The target is caffeate O-methyltransferase from Salvia divinorum.

Target sequence: MSIEQEAHSAAVQYATGVVAPMVVKAAVELDLFQRIKKAGDISAEELAAQLPTSNPGAAAMLERILRLLTAHSILSCGGGGDERRYALTAVGKLLTKNDEVGSCCATSLMTQDKVLVESWFHIKEAILEGGTPFERAHASKDPRLSNLLNLNPLFNTRK

Starting minibinder sequence: QKKYVKKFIKYLKEFKKLLKYLIKLAEKASDSDKDKDKLFKQLERIYDKAVFQLEDIASFAAIFGNKEFEKVVKEVAKLLKKMKKLLDKYRR

Structure prediction before any mutation:
Amino acid sequence: MSIEQEAHSAAVQYATGVVAPMVVKAAVELDLFQRIKKAGDISAEELAAQLPTSNPGAAAMLERILRLLTAHSILSCGGGGDERRYALTAVGKLLTKNDEVGSCCATSLMTQDKVLVESWFHIKEAILEGGTPFERAHASKDPRLSNLLNLNPLFNTRK
Amino acid sequence: QKKYVKKFIKYLKEFKKLLKYLIKLAEKASDSDKDKDKLFKQLERIYDKAVFQLEDIASFAAIFGNKEFEKVVKEVAKLLKKMKKLLDKYRR
Repeated sequence: MSIEQEAHSAAVQYATGVVAPMVVKAAVELDLFQRIKKAGDISAEELAAQLPTSNPGAAAMLERILRLLTAHSILSCGGGGDERRYALTAVGKLLTKNDEVGSCCATSLMTQDKVLVESWFHIKEAILEGGTPFERAHASKDPRLSNLLNLNPLFNTRK
Repeated sequence: QKKYVKKFIKYLKEFKKLLKYLIKLAEKASDSDKDKDKLFKQLERIYDKAVFQLEDIASFAAIFGNKEFEKVVKEVAKLLKKMKKLLDKYRR
């Protein structure tokens, strides 16, 4: 692969970077990694059957999600022929519960939470007009938060 | 809502545990470890992301005036400072 081809690929990956973290968050919310761990390996249809849903499209959407997670080496995919079967990689095992080293599930839920994600829409404004992205996101959304920010001196620690 | 903030504190405590583990792993890495360079590149990316977002997380804690939340944010900041020292030493 040429230097130009590698740069183009990297730029596309940066431009599309939000997709994988948000899909991982959804997988954590549905407890997919724990379900896959318990099964050893599992198909999208078998996984959909475990979910509390009557949506006939669940297995198809799960297939899309499981393929993306496989592309990111969070899952492995086997089962040639008729049906893909998914299992956890070493990375995927760290997205299950009871992690002695700290929970990556909790970290995924925290960093992709709407309250923190709203800040990113205000990075440009924070640069050009000041403040933090968080202050701008939540002051514009809730006047009470703006008043609280102005009264709390701890808010300006380190900046 | 108080339940939402309490959940966020719990999540941040889990991230703190992750940082402690990663620091310990970096401290134990030897020059003969083939994966040392890969580990430190990963730590640098984690450090940069955490530091970038730290002010927003601190702002979140301050808005709700929750002492436990603010304490955990400060503990995370101290761990990130320790991680920076390890990263700087590795690059020397």

All structures, and all judgments of whether a change strengthens, weakens or preserves binding, are computed rather than measured.

Q53I is predicted to make the binder more potent than the starting design. On binder helix 2, glutamine lies against target W120, whereas isoleucine rests on target T111. Binder D56 also gains contact with W120 and a hydrogen bond to target S119. The benefit may come both from a nonpolar side chain that is easier to bury and from better seating of D56. This mutant becomes the running best.

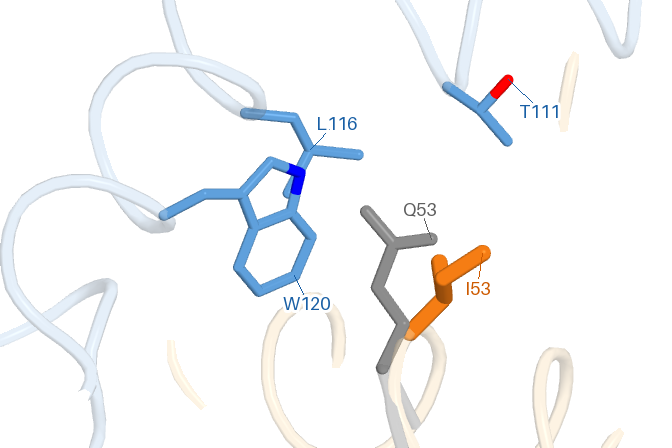
Q53I with target T111, L116 and W120; in the close-ups, the old side chain is gray, the new one orange and target residues blue. The close-ups each come from a single predicted structure, whose polar contacts are dashed; the text goes by what most predictions agree on, which may be fewer bonds.

The L12A+I63M mutant is predicted to be neutral with respect to affinity. On helix 1, alanine only grazes target M110, which leucine packed against. On helix 2, methionine keeps target F134 and exchanges target L145 for H138 and S140. The pose shifts, adding contact at binder L18 and removing some at F52 and D56, so gains and losses may cancel. Neither change is kept.

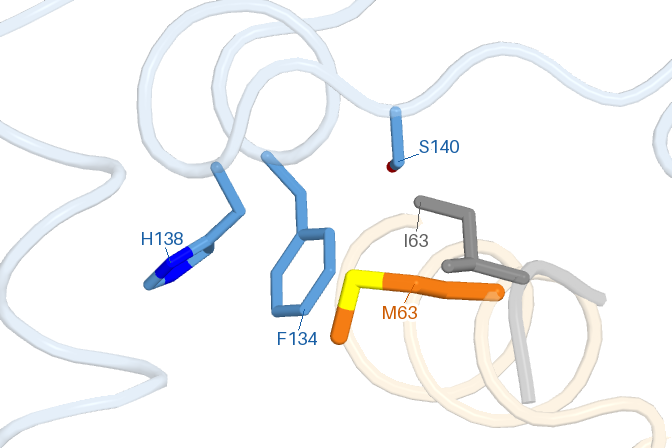
I63M with target F134, H138 and S140, the old binder overlaid on the new pose.

With D56N, predicted binding holds steady versus the running best. The amide gives up the hydrogen bond to target S119, but retains the one to the backbone of target F134 and still lies against W120. Neither the charge nor the S119 bond seems essential here when size and polarity are similar. D56 stays.

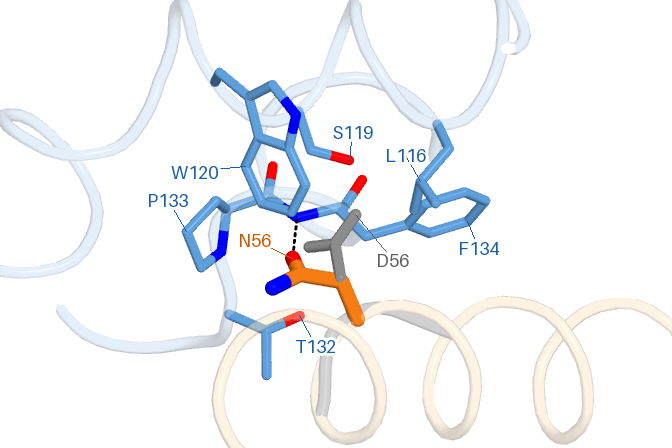
D56N with target S119, W120, P133 and F134, the old binder overlaid on the new pose.

Given S59G+K84T, the binder is expected to bind the target better. Serine on helix 2 hydrogen bonds to target T132 and lies against target F134; glycine loses the bond and hardly reaches the ring. Position 84, on helix 3, has no steady contact before or after. The pose shifts, bringing binder L18 onto target T107 and F60 onto target V115, while a few other contacts lapse. Removing the serine side chain may let the helix settle differently, but the changes are not tested apart. Both enter the running best.

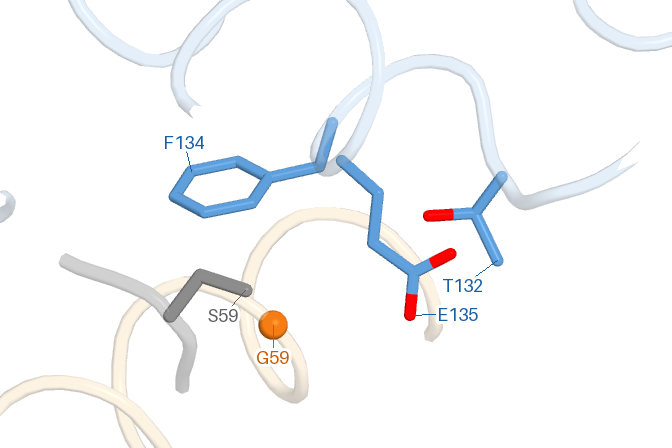
S59G with target T132, F134 and E135.

The D56E variant probably binds worse, according to the prediction. Glutamate retains the hydrogen bond to target S119, adds one to the F134 backbone, and reaches target P133 while leaving L116. These contacts do not explain the decline. Since asparagine was tolerated earlier, the extra length may be the problem, perhaps through the cost of confining a more flexible charged group. The change is discarded.

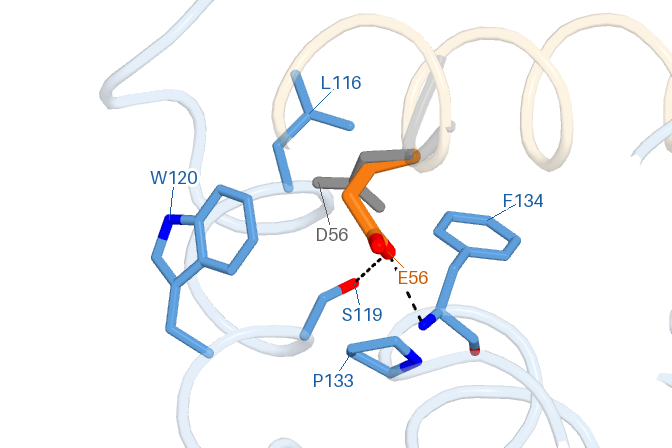
D56E with target L116, S119, W120, P133 and F134, the old binder overlaid on the new pose.

Y4R+F15I+Y21M appears to compromise binding in the model. All three changes replace aromatic residues on helix 1. Arginine turns a hydrogen bond with target D113 into a salt bridge, but isoleucine loses target M110 and methionine scarcely meets target V101. Binder L18 also leaves target T107. The thinner packing may outweigh the new charge pair, though no single change can be blamed. None is kept.

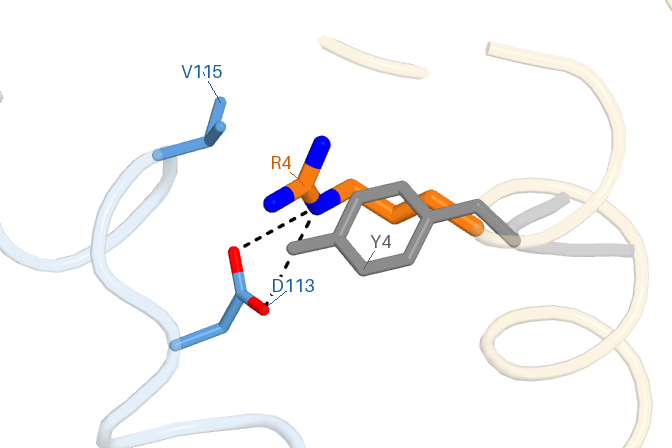
Y4R with target D113 and V115, the old binder overlaid on the new pose.

F60I is predicted to leave the binder about as potent as the running best. Isoleucine covers target V115 and F134, as phenylalanine does, and also touches target L116. This nonpolar patch apparently accepts a branched aliphatic group in place of a ring. F60 is retained.

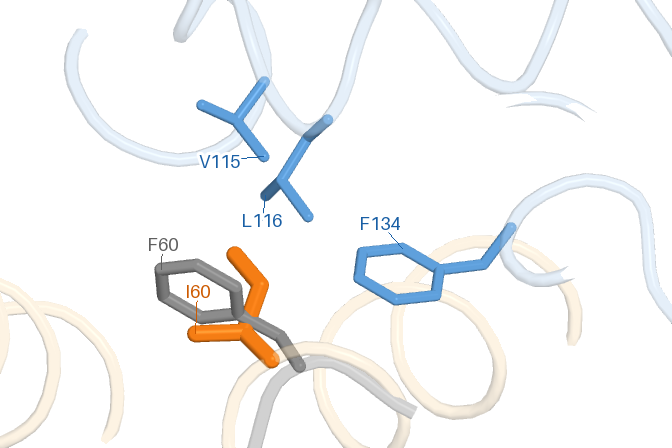
F60I with target V115, L116 and F134, the old binder overlaid on the new pose.

The D56Q+G59V+F60M combination sharply reduces predicted affinity. The mutant cannot be placed reliably on the target, so its contacts are unknown. The changes crowd together on helix 2, where the original residues face target L116, S119, W120, V115 and F134. Lengthening residue 56 or adding bulk at 59 could obstruct the fit, but the cause is unresolved. The mutant is dropped.

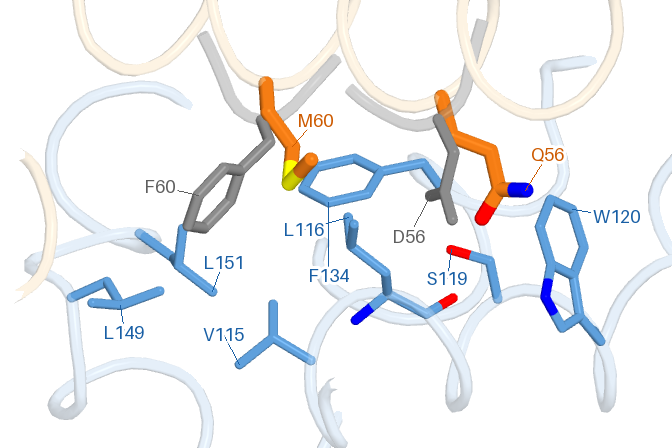
D56Q and F60M with target V115, L116, S119, W120 and F134, the mutant overlaid on the earlier design's pose.

With Q1L+L12V+D56K, computed binding deteriorates greatly, and again no trustworthy pose emerges. Binder Q1 has no steady contact to lose, and L12, which lies on target M110, was shortened earlier in a neutral mutant. Suspicion therefore falls on the long, positive lysine replacing the aspartate beside target S119 and W120, although it is not tested alone. The running best is unchanged.

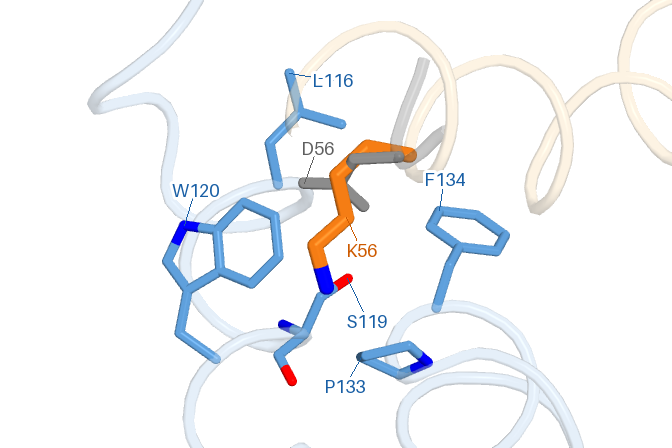
D56K with target L116, S119, W120, P133 and F134, the mutant overlaid on the earlier design's pose.

A binder carrying K17L+L18I+I63G is expected to bind no differently. L17 rests on target G102 as lysine did. I18 keeps target G102 and C104, loses S103 and T107, and forms a backbone hydrogen bond with target V101. Glycine at 63 gives up target F134. The design seems to tolerate lighter packing at these sites, unless the changes offset one another. They are not carried forward.

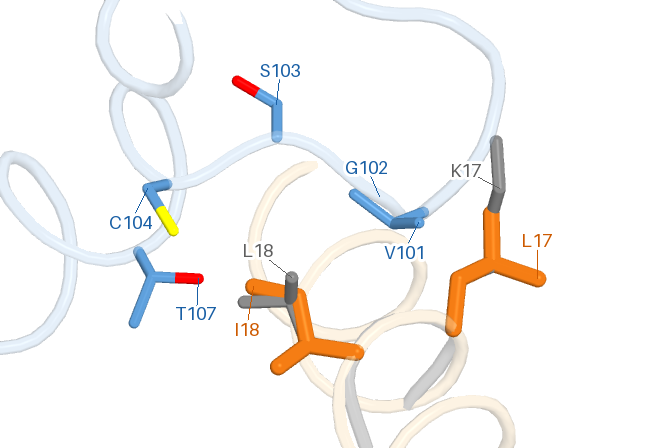
L18I and K17L with target V101, G102, S103, C104 and T107, the old binder overlaid on the new pose.

The F15W variant is modelled as binding about equally well. Tryptophan covers target T107 and M110 just as phenylalanine does, while neighbouring binder L18 loses T107. There seems to be room for a larger ring but no reward for it, and F15 stays.

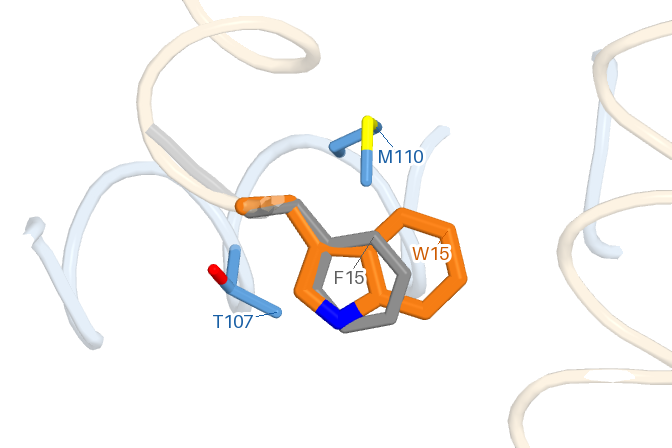
F15W with target T107 and M110, the old binder overlaid on the new pose.

I63L appears neutral in the prediction. Both isomers lie against target F134, so moving the branch point preserves the same nonpolar contact. The change is set aside.

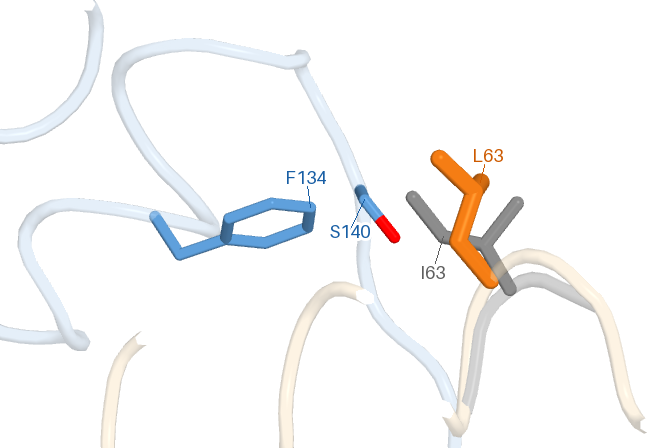
I63L with target F134 and S140, the old binder overlaid on the new pose.

F8M+A62L+I63K is predicted to render the binder more potent than the running best. On helix 1, M8 keeps target D113 and L116 but loses M110. Alanine at 62 has no steady contact, whereas leucine reaches target D142, R144, L145 and L148. K63 retains target F134 and adds H138, hydrogen bonding to its backbone. Binder F64 also gains target V115 and F134, and A77 gains target L151. The broader interface around the end of helix 2 plausibly explains the gain, though credit cannot be divided among the changes. All three join the running best.

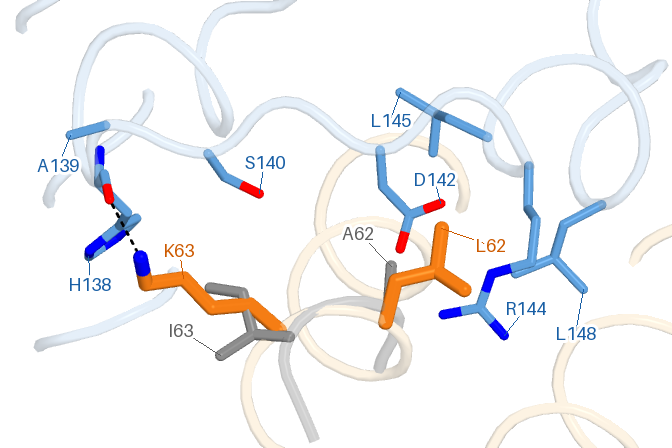
I63K and A62L with target H138, D142, R144, L145 and L148, the old binder overlaid on the new pose.

The K20Q+I57L mutant has essentially unchanged predicted affinity. Position 20 makes no steady contact in either form. L57 keeps target M110 but loses L116. Binder M8 gains M110 and K81 meets target N150, while F64 loses its packing and K63 its hydrogen bond to target H138. The exchange may simply balance, and it suggests that this bond is dispensable. Neither change is adopted.

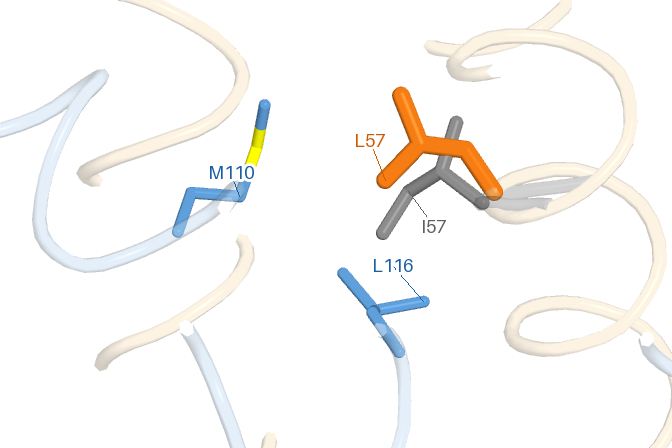
I57L with target M110 and L116.

With L62I+K74L+A77Q, modelled binding stays level. Isoleucine occupies the same target patch as L62. On helix 3, leucine rests on target L148 as lysine did, and glutamine keeps target L151 while adding a hydrogen bond to the L148 backbone. That bond brings no evident benefit, perhaps because it only replaces bonds to water. The running best stands.

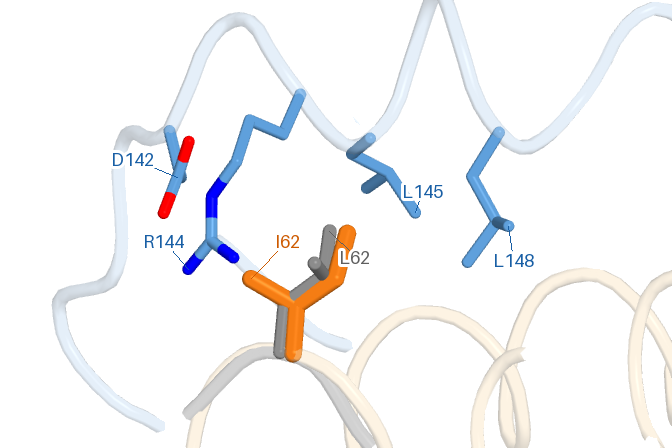
L62I with target D142, R144, L145 and L148.

Y4W+F15E+E55Q is expected to make the binder bind far worse. W4 preserves the hydrogen bond to target D113 and adds target L116. E15 hydrogen bonds to target T107, but puts a charge against nonpolar M110 where a ring used to sit. Q55 keeps target L149 and loses T132. Binder M8 and L18 also lose packing, although K7 gains a salt bridge to D113. Burying the glutamate is a plausible main cost, but its effect is not isolated. The mutant is discarded.

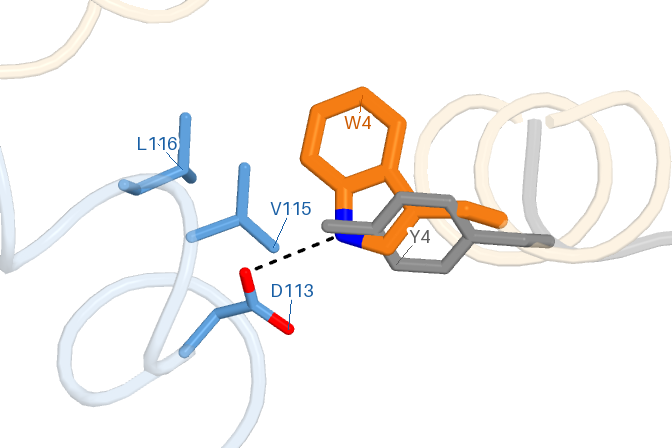
Y4W with target D113, V115 and L116.

The Y47M variant is predicted to bind about equally. On helix 2, tyrosine only brushes target L154 and methionine only brushes target R158, so the position probably contributes little. Y47 stays.

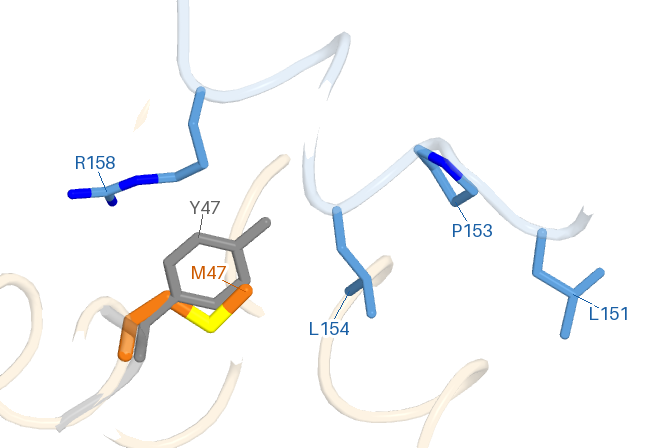
Y47M with target L151, P153, L154 and R158.

The best design overall carries F8M+Q53I+S59G+A62L+I63K+K84T. It is predicted to bind far better than the starting design, and its interface is modelled with confidence.

Final sequence: QKKYVKKMIKYLKEFKKLLKYLIKLAEKASDSDKDKDKLFKQLERIYDKAVFILEDIAGFALKFGNKEFEKVVKEVAKLLKKMTKLLDKYRR

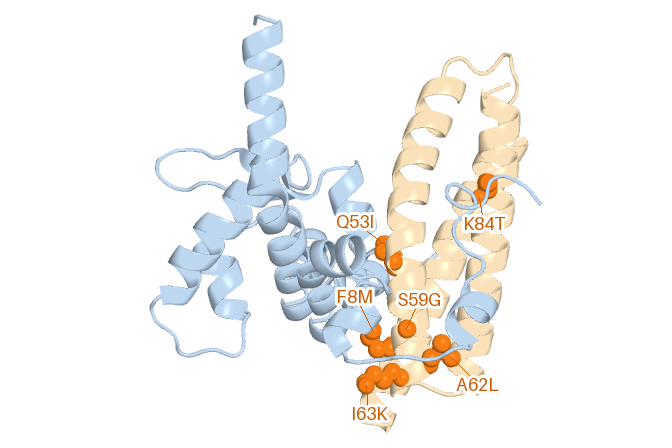
The whole final complex, with the target pale blue, the binder pale orange and side chains that differ from the start shown as orange spheres.

The predictions favor broad, mostly nonpolar coverage of this target. On binder helix 1, they favor an aromatic residue at 15 over target T107 and M110, with Y11 and L18 packing nearby, Y21 on target V101 and Y4 hydrogen bonding to target D113. On helix 2, they favor isoleucine at 53 against target T111, a short polar residue at 56 beside target S119 and W120, and hydrophobic residues at 57 and 60 over target M110, V115, L116 and F134. Glycine at 59, leucine or isoleucine at 62 against target L145 and L148, and lysine at 63 near target H138 are supported only in combination with other changes, and position 63 tolerates considerable variety. Helix 3 extends the coverage to target L148, L151 and P153.

The predictions argue against longer side chains at binder position 56 and, less certainly, against bulk at 59, charge at 15 or removing several helix 1 aromatics together. Extra hydrogen bonds or salt bridges do not reliably improve predicted binding, particularly when nonpolar packing is lost along the way.